# Designing a minibinder against YcnE

The target is the putative monooxygenase YcnE from Marinilabiliaceae.

Target sequence: MILITVNFYPSAKHKEDFVLAFNKLAEASRKEDGCITYDIYPKGDGSSEFFLLEKWESKAKLDAHGKSAHFVEFMNAPKEWYEKETKITVYNAKEIE

Starting binder: RRRRDLAELERFIRLVAQNPGARRTLDLHDVEFELENRDDGILTVRVPGLGLTVEADADDPEAVSVILDFLWDLARWAQ

Backbone model:
Amino acid sequence: MILITVNFYPSAKHKEDFVLAFNKLAEASRKEDGCITYDIYPKGDGSSEFFLLEKWESKAKLDAHGKSAHFVEFMNAPKEWYEKETKITVYNAKEIE
Amino acid sequence: RRRRDLAELERFIRLVAQNPGARRTLDLHDVEFELENRDDGILTVRVPGLGLTVEADADDPEAVSVILDFLWDLARWAQ
């Protein structure tokens, strides 16, 4: 299983633009074969920060996601939407129990 | 874009992942990649032109392979 965490840092000005684009991405991604989890959370402290948790059955399934039209469209969003670099962390993971 | 460029990127990432403390910069198709194997064993790749940082355990070959494929797609796709 591939586990991915993503930290997004949209500005307050572009938060709504980010949320609309992300919802489109997430809706399509959850329908992909091999997508186990695709859940986004606001930080909850009044900031514009978001945390995404992804789980994929395999590297091959994740590779297909990275080539999808909905992923490419999301990655085309203007850099000006963000105050800080998006941070992606990749884990090769196994659930305990 | 060519197969040689993928082999070059793969070799570069493997070199950095195998050498704690290594730092390298690579330009592919006008995309700059800044690679670092941190002293704590985290492989970090910054892509300043795209506003991204991607990280994984440098000793996890599957996670490193995921990063390789992701960076390759970004480099091909950016132009």

Every structure and binding outcome here is a model's prediction, and none has been measured.

## 1. Positions 65 and 77

Once S to D at position 65 and W to I at position 77 are introduced, the binder is predicted to be neither tighter nor weaker. Both sit in its helix 2. D65 rests against target K59 as serine does, while I77 keeps tryptophan's contacts with target V72 and M75 and adds F71. A smaller hydrophobe seems adequate here, but the starting design remains the baseline.

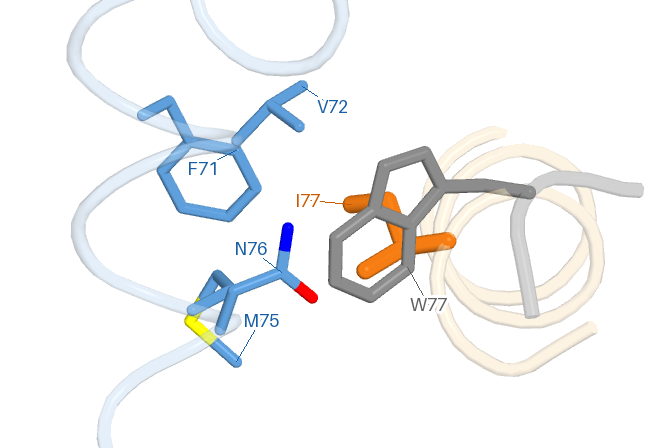
W to I at position 77 beside target F71, V72 and M75, with the old side chain gray, the new one orange and target residues blue. Only one of the repeated predictions is pictured each time, with dashes for its possible hydrogen bonds; the description keeps to bonds found in a majority of the models.

## 2. Position 53

Computed for T to V at position 53: tighter binding. This residue lies in binder strand 4, which pairs with a target strand. Valine keeps the backbone hydrogen bonds to target T86 and I88, and trades threonine's hydrogen bond to target E85 for packing against K87. Binder R46 also settles against target E85. The extra nonpolar contact plausibly outweighs the lost hydroxyl, and this design becomes the baseline.

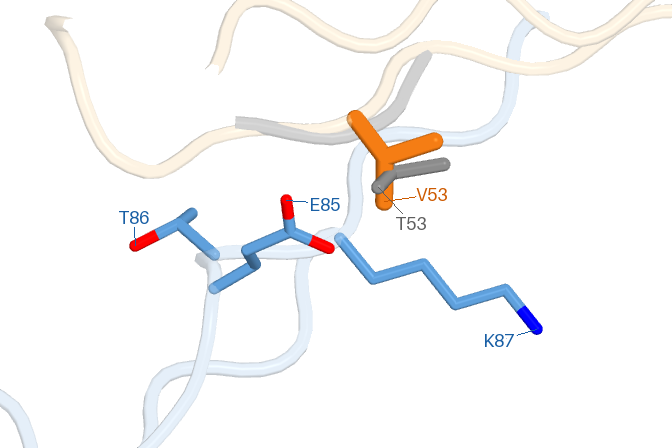
T to V at position 53, with target E85, T86 and K87.

## 3. Positions 53 and 62

Flagging V to E at position 53 with E to G at position 62: probably far looser than the baseline, by prediction. The model cannot place this binder reliably, so there are no new contacts to read. E53 would put a negative charge near target E85, while G62 would give up contacts with target K59 and N92 and could loosen helix 2. Either may be responsible, and neither is kept.

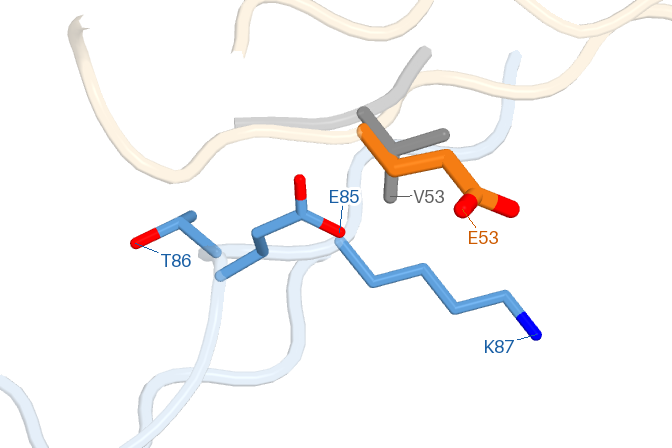
V to E at position 53, overlaid on the baseline pose near target E85, T86 and K87.

## 4. Positions 55 and 60

Once E to Y at position 55 and D to A at position 60 go in, predicted binding becomes much weaker. In the baseline, binder E55 forms a salt bridge from strand 4 to target K87, and binder D60 grazes target N92 from a loop. The variant removes both carboxylates and yields no trustworthy complex, leaving the cause unresolved. Both swaps are dropped.

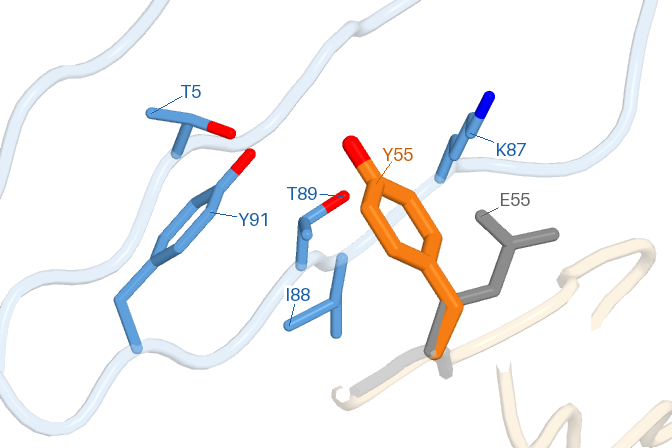
E to Y at position 55, overlaid on the baseline pose near target K87, T89 and Y91.

## 5. Position 49

Computed for G to R at position 49: much weaker binding. The backbone of this loop glycine hydrogen-bonds to target K79, whereas the arginine design has no dependable placement. Repulsion between arginine and that lysine is a reasonable guess. Glycine stays.

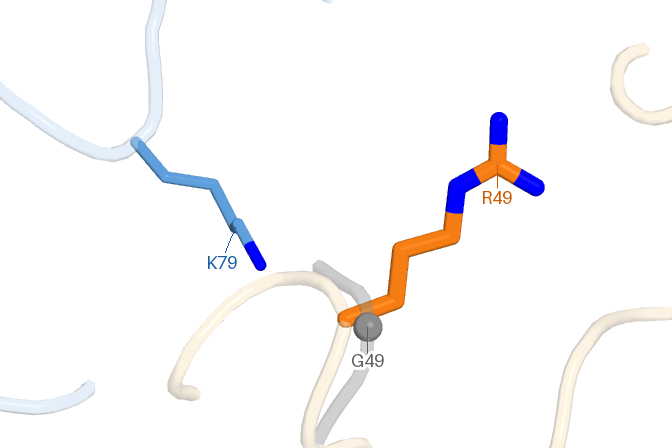
G to R at position 49, overlaid on the baseline pose near target K79.

## 6. Position 55

Flagging E to D at position 55: probably indistinguishable from the baseline in the model. The shorter acid preserves the salt bridge to target K87 and the backbone bonds to target I88 and V90, which may explain the tolerance. Binder A56 and A63 lose contact with target V90 at no evident net cost. The baseline keeps E55.

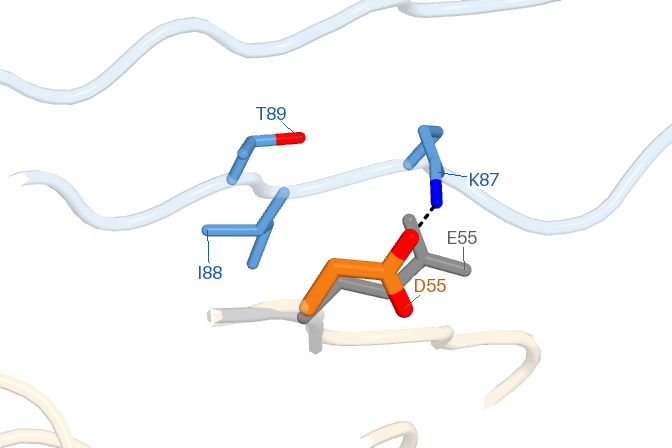
E to D at position 55, with target K87, I88 and T89.

## 7. Positions 46 and 56

With R to S at position 46 and A to M at position 56 introduced, the binder is expected to be far weaker. No convincing complex emerges. Serine cannot replace arginine's salt bridge from strand 3 to target E85, and methionine may be too large where alanine meets target V90. This design cannot separate the two effects, and both swaps are discarded.

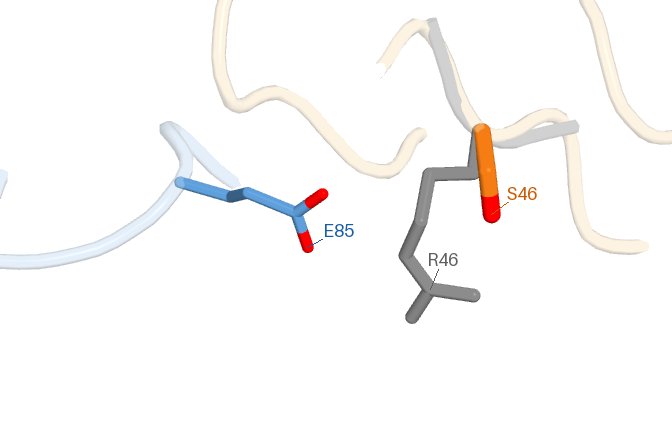
R to S at position 46, overlaid on the baseline pose near target E85.

## 8. Position 62

Computed for E to M at position 62: far weaker binding. Binder E62 lies against target K59 and N92, and with methionine the model finds no reliable arrangement. The two side chains have similar reach, so the carboxylate is probably what suits these polar neighbours. E62 stays.

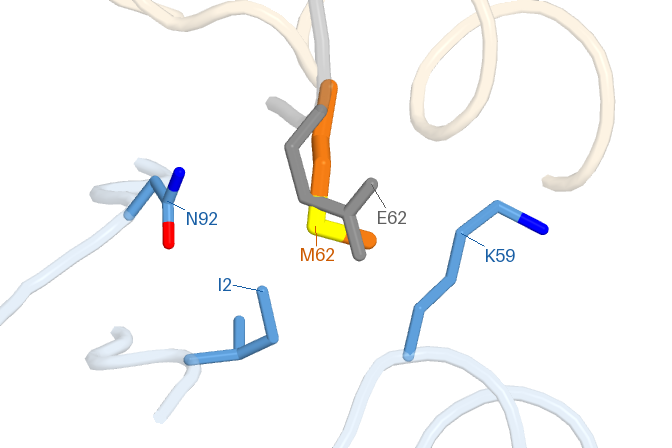
E to M at position 62, overlaid on the baseline pose near target I2, K59 and N92.

## 9. Position 63

Flagging A to L at position 63: the prediction is probably tighter than the baseline. From helix 2, alanine reaches only target V90, while leucine covers V90, Y91 and N92. Binder D60 and E62 gain hydrogen bonds to target N92, although E62 stops packing against it and binder V66 loses target V90. Leucine appears to fill spare room at the end of the target strand, and it joins the baseline.

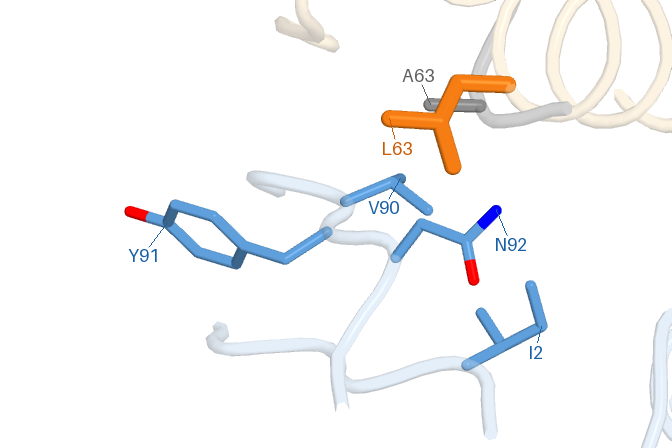
A to L at position 63, with target V90, Y91 and N92.

## 10. Positions 49 and 62

Once G to L at position 49 and E to D at position 62 are made, modelled binding becomes weaker. Leucine only brushes target K79, as glycine now does. D62 loses glutamate's contact with target K59 and its hydrogen bond to target N92, which it merely grazes. The shorter reach is the likelier cause, though the pair cannot prove it. Neither swap carries forward.

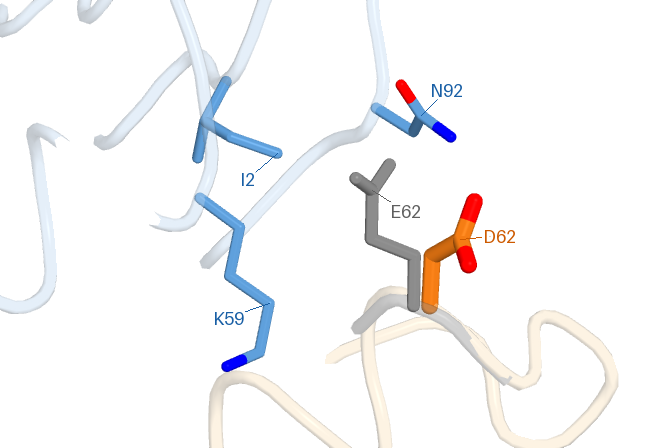
E to D at position 62, with target I2, K59 and N92.

## 11. Position 52

Computed for L to E at position 52: weaker binding. Leucine on strand 4 sits against target T86, whereas glutamate contacts target M75. A charge beside that nonpolar side chain probably sheds water without gaining a partner in return. The baseline keeps L52.

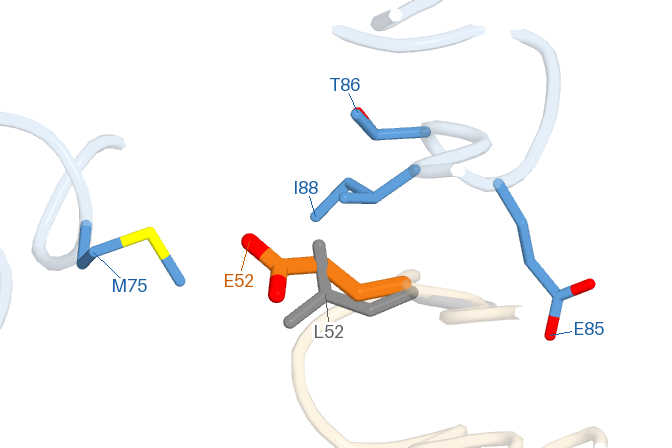
L to E at position 52, with target M75, T86 and I88.

## 12. Positions 50 and 65

Flagging L to F at position 50 with S to D at position 65: probably tighter than the baseline, as modelled. Binder L50 has no consistent target contact, while F50 reaches from the loop to touch target M75 and K79 lightly. D65 keeps serine's contact with target K59 and adds a complementary charge. These modest changes do not clearly explain the gain, and both swaps enter the baseline.

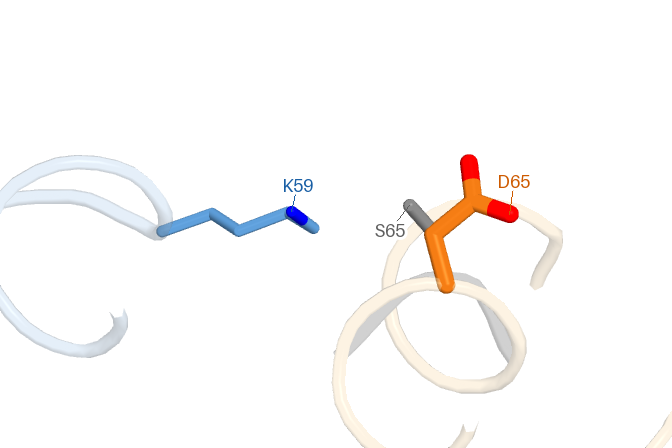
S to D at position 65, with target K59.

## 13. Positions 56 and 70

Once A to D at position 56 and F to A at position 70 are introduced, predicted binding drops sharply. Binder A56 normally meets target V90, and binder F70 extends from helix 2 to target F71 and I88. The variant cannot be placed with confidence. A buried charge, a cavity left by the ring, or both could explain it. The baseline stands.

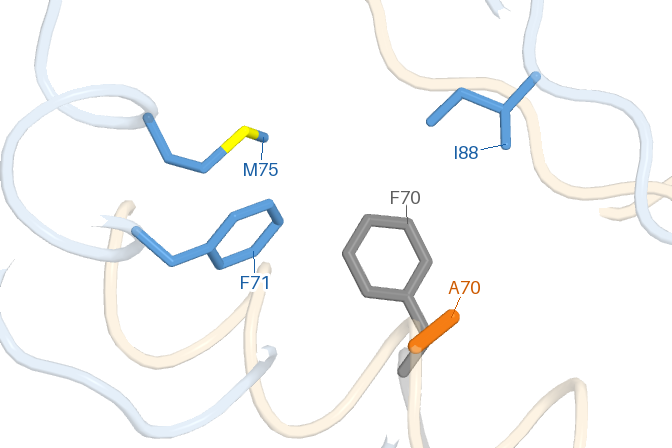
F to A at position 70, overlaid on the baseline pose near target F71, M75 and I88.

## 14. Positions 69 and 77

Computed for D to E at position 69 with W to I at position 77: tighter binding. The longer acid moves its salt bridge from target K59 to K67, while staying near the like-charged target D63. I77 holds target V72 and M75 but gives up F71, and binder D73 stops packing against target K67. The new salt bridge may help, but neither swap is tested alone. Both join the baseline.

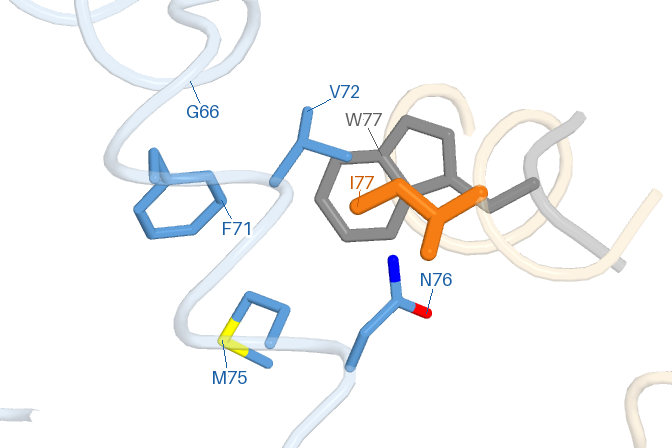
W to I at position 77, with target F71, V72 and M75.

## 15. Position 63

Flagging L to Y at position 63: probably far looser than the baseline, according to the model. Leucine fits against target V90, Y91 and N92, while tyrosine gives no credible bound structure. Taken with design 9, this suggests a space that alanine underfills and a rigid, hydroxyl-bearing ring does not fit. L63 stays.

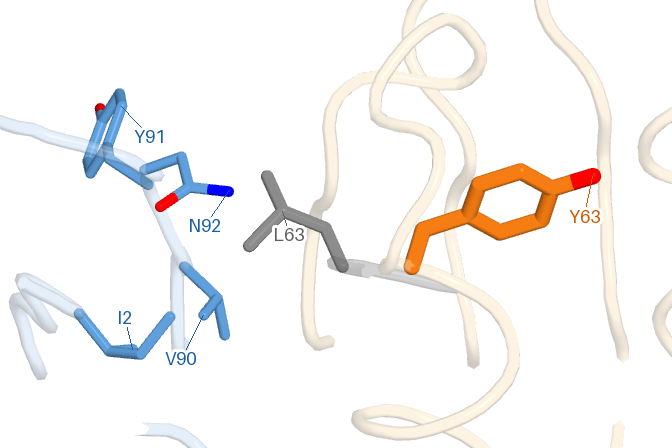
L to Y at position 63, overlaid on the baseline pose near target V90, Y91 and N92.

## 16. Positions 53 and 73

With V to R at position 53 and D to E at position 73 in place, predicted binding is neither tighter nor weaker. R53 keeps valine's backbone bonds and packing and adds a salt bridge to target E85, but brings positive charge close to target K87. E73 exchanges a salt bridge with target K67 for packing against G66 and K67. Gains and losses may cancel, and the baseline is unchanged.

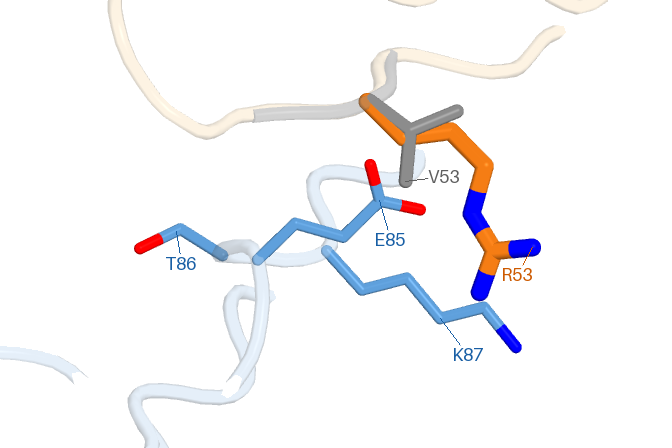
V to R at position 53, with target E85, T86 and K87.

## 17. Positions 69 and 77

Computed for E to W at position 69 with I to T at position 77: weaker binding. W69 lies against target K59 and D63, without the salt bridge to K67. T77 only skims target V72 and N76, where isoleucine packs against V72 and M75. Nearby, binder D65 trades packing for a salt bridge with target K59, and binder D73 contacts target K67 but nears the like-charged D63. Lost hydrophobic cover and rearranged charges could both contribute. Neither swap is kept.

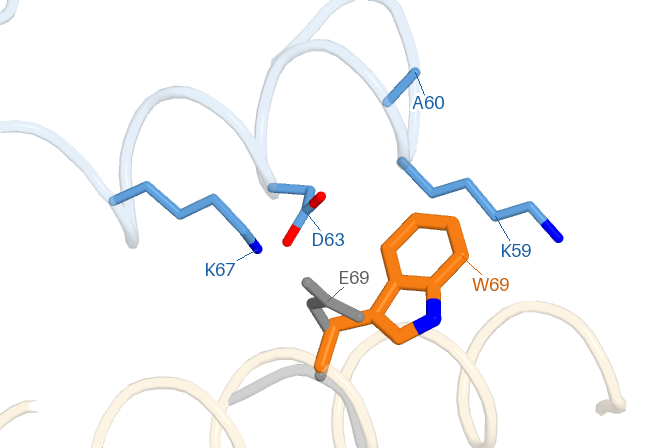
E to W at position 69, with target K59, D63 and K67.

## 18. Positions 49 and 55

Flagging G to L at position 49 with E to R at position 55: predicted binding is probably indistinguishable from the baseline. Leucine again just brushes target K79. R55 retains the backbone bonds to target I88 and V90 despite sitting near the positive K87. Binder E55 has no salt bridge in this baseline, which may be why reversing its charge is tolerated. Neither swap is adopted.

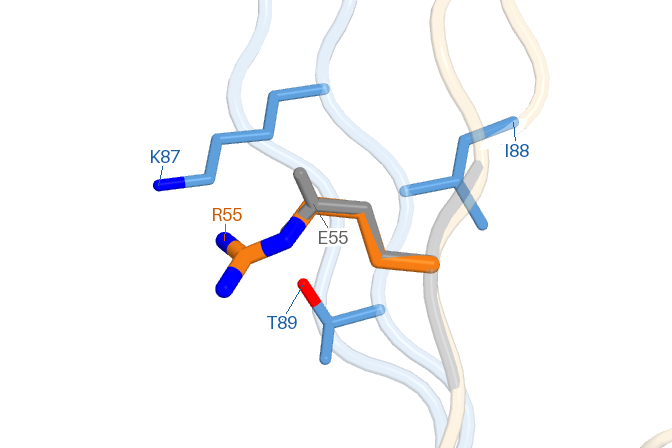
E to R at position 55, with target K87, I88 and T89.

## 19. Position 69

Once E to A at position 69 is introduced, computed binding is about the same. Alanine makes only glancing contact with target K59 and D63. It removes both the attraction to target K67 and the repulsion from target D63, which may roughly balance. The baseline keeps E69.

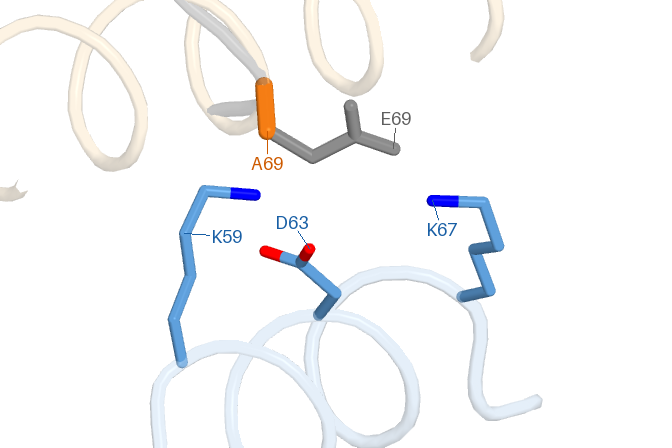
E to A at position 69, with target K59, D63 and K67.

## The resulting binder

Design 14 is the best overall, with a confidently modelled interface and much tighter predicted binding than the start. It carries L to F at position 50, T to V at position 53, A to L at position 63, S to D at position 65, D to E at position 69 and W to I at position 77.

Final sequence: RRRRDLAELERFIRLVAQNPGARRTLDLHDVEFELENRDDGILTVRVPGFGLVVEADADDPELVDVILEFLWDLARIAQ

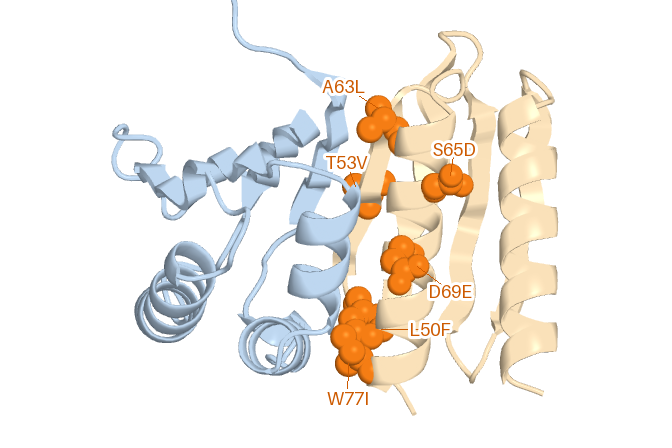
The final complex, with the target pale blue, the binder pale orange and side chains that differ from the start as orange spheres.

## What this target wants from a binder

The predictions favor a paired strand with a helix packed alongside. Binder positions 51, 53 and 55 make backbone bonds to target T86, I88 and V90. Valine is preferred to threonine at 53, and 55 can accept aspartate or, in the pairing tried, arginine.

The favored nonpolar contacts come from binder L52, V54, A56, L63, V66, F70 and a hydrophobe at 77. Position 63 gives the clearest lesson on size, with leucine ahead of both alanine and tyrosine. Among polar residues, binder E62 beside target K59 and N92 has the strongest support, while the salt bridge from 69 appears dispensable. The evidence for keeping binder R46, A56 and F70 comes only from paired swaps, as does the benefit of F50 and D65.

On the binder, the predictions argue against arginine at 49, glutamate at 52, methionine at 62 and tyrosine at 63. Less certainly, they also disfavor an acid at 53 or 56, tyrosine at 55, a shorter side chain at 62 and a small polar residue at 77.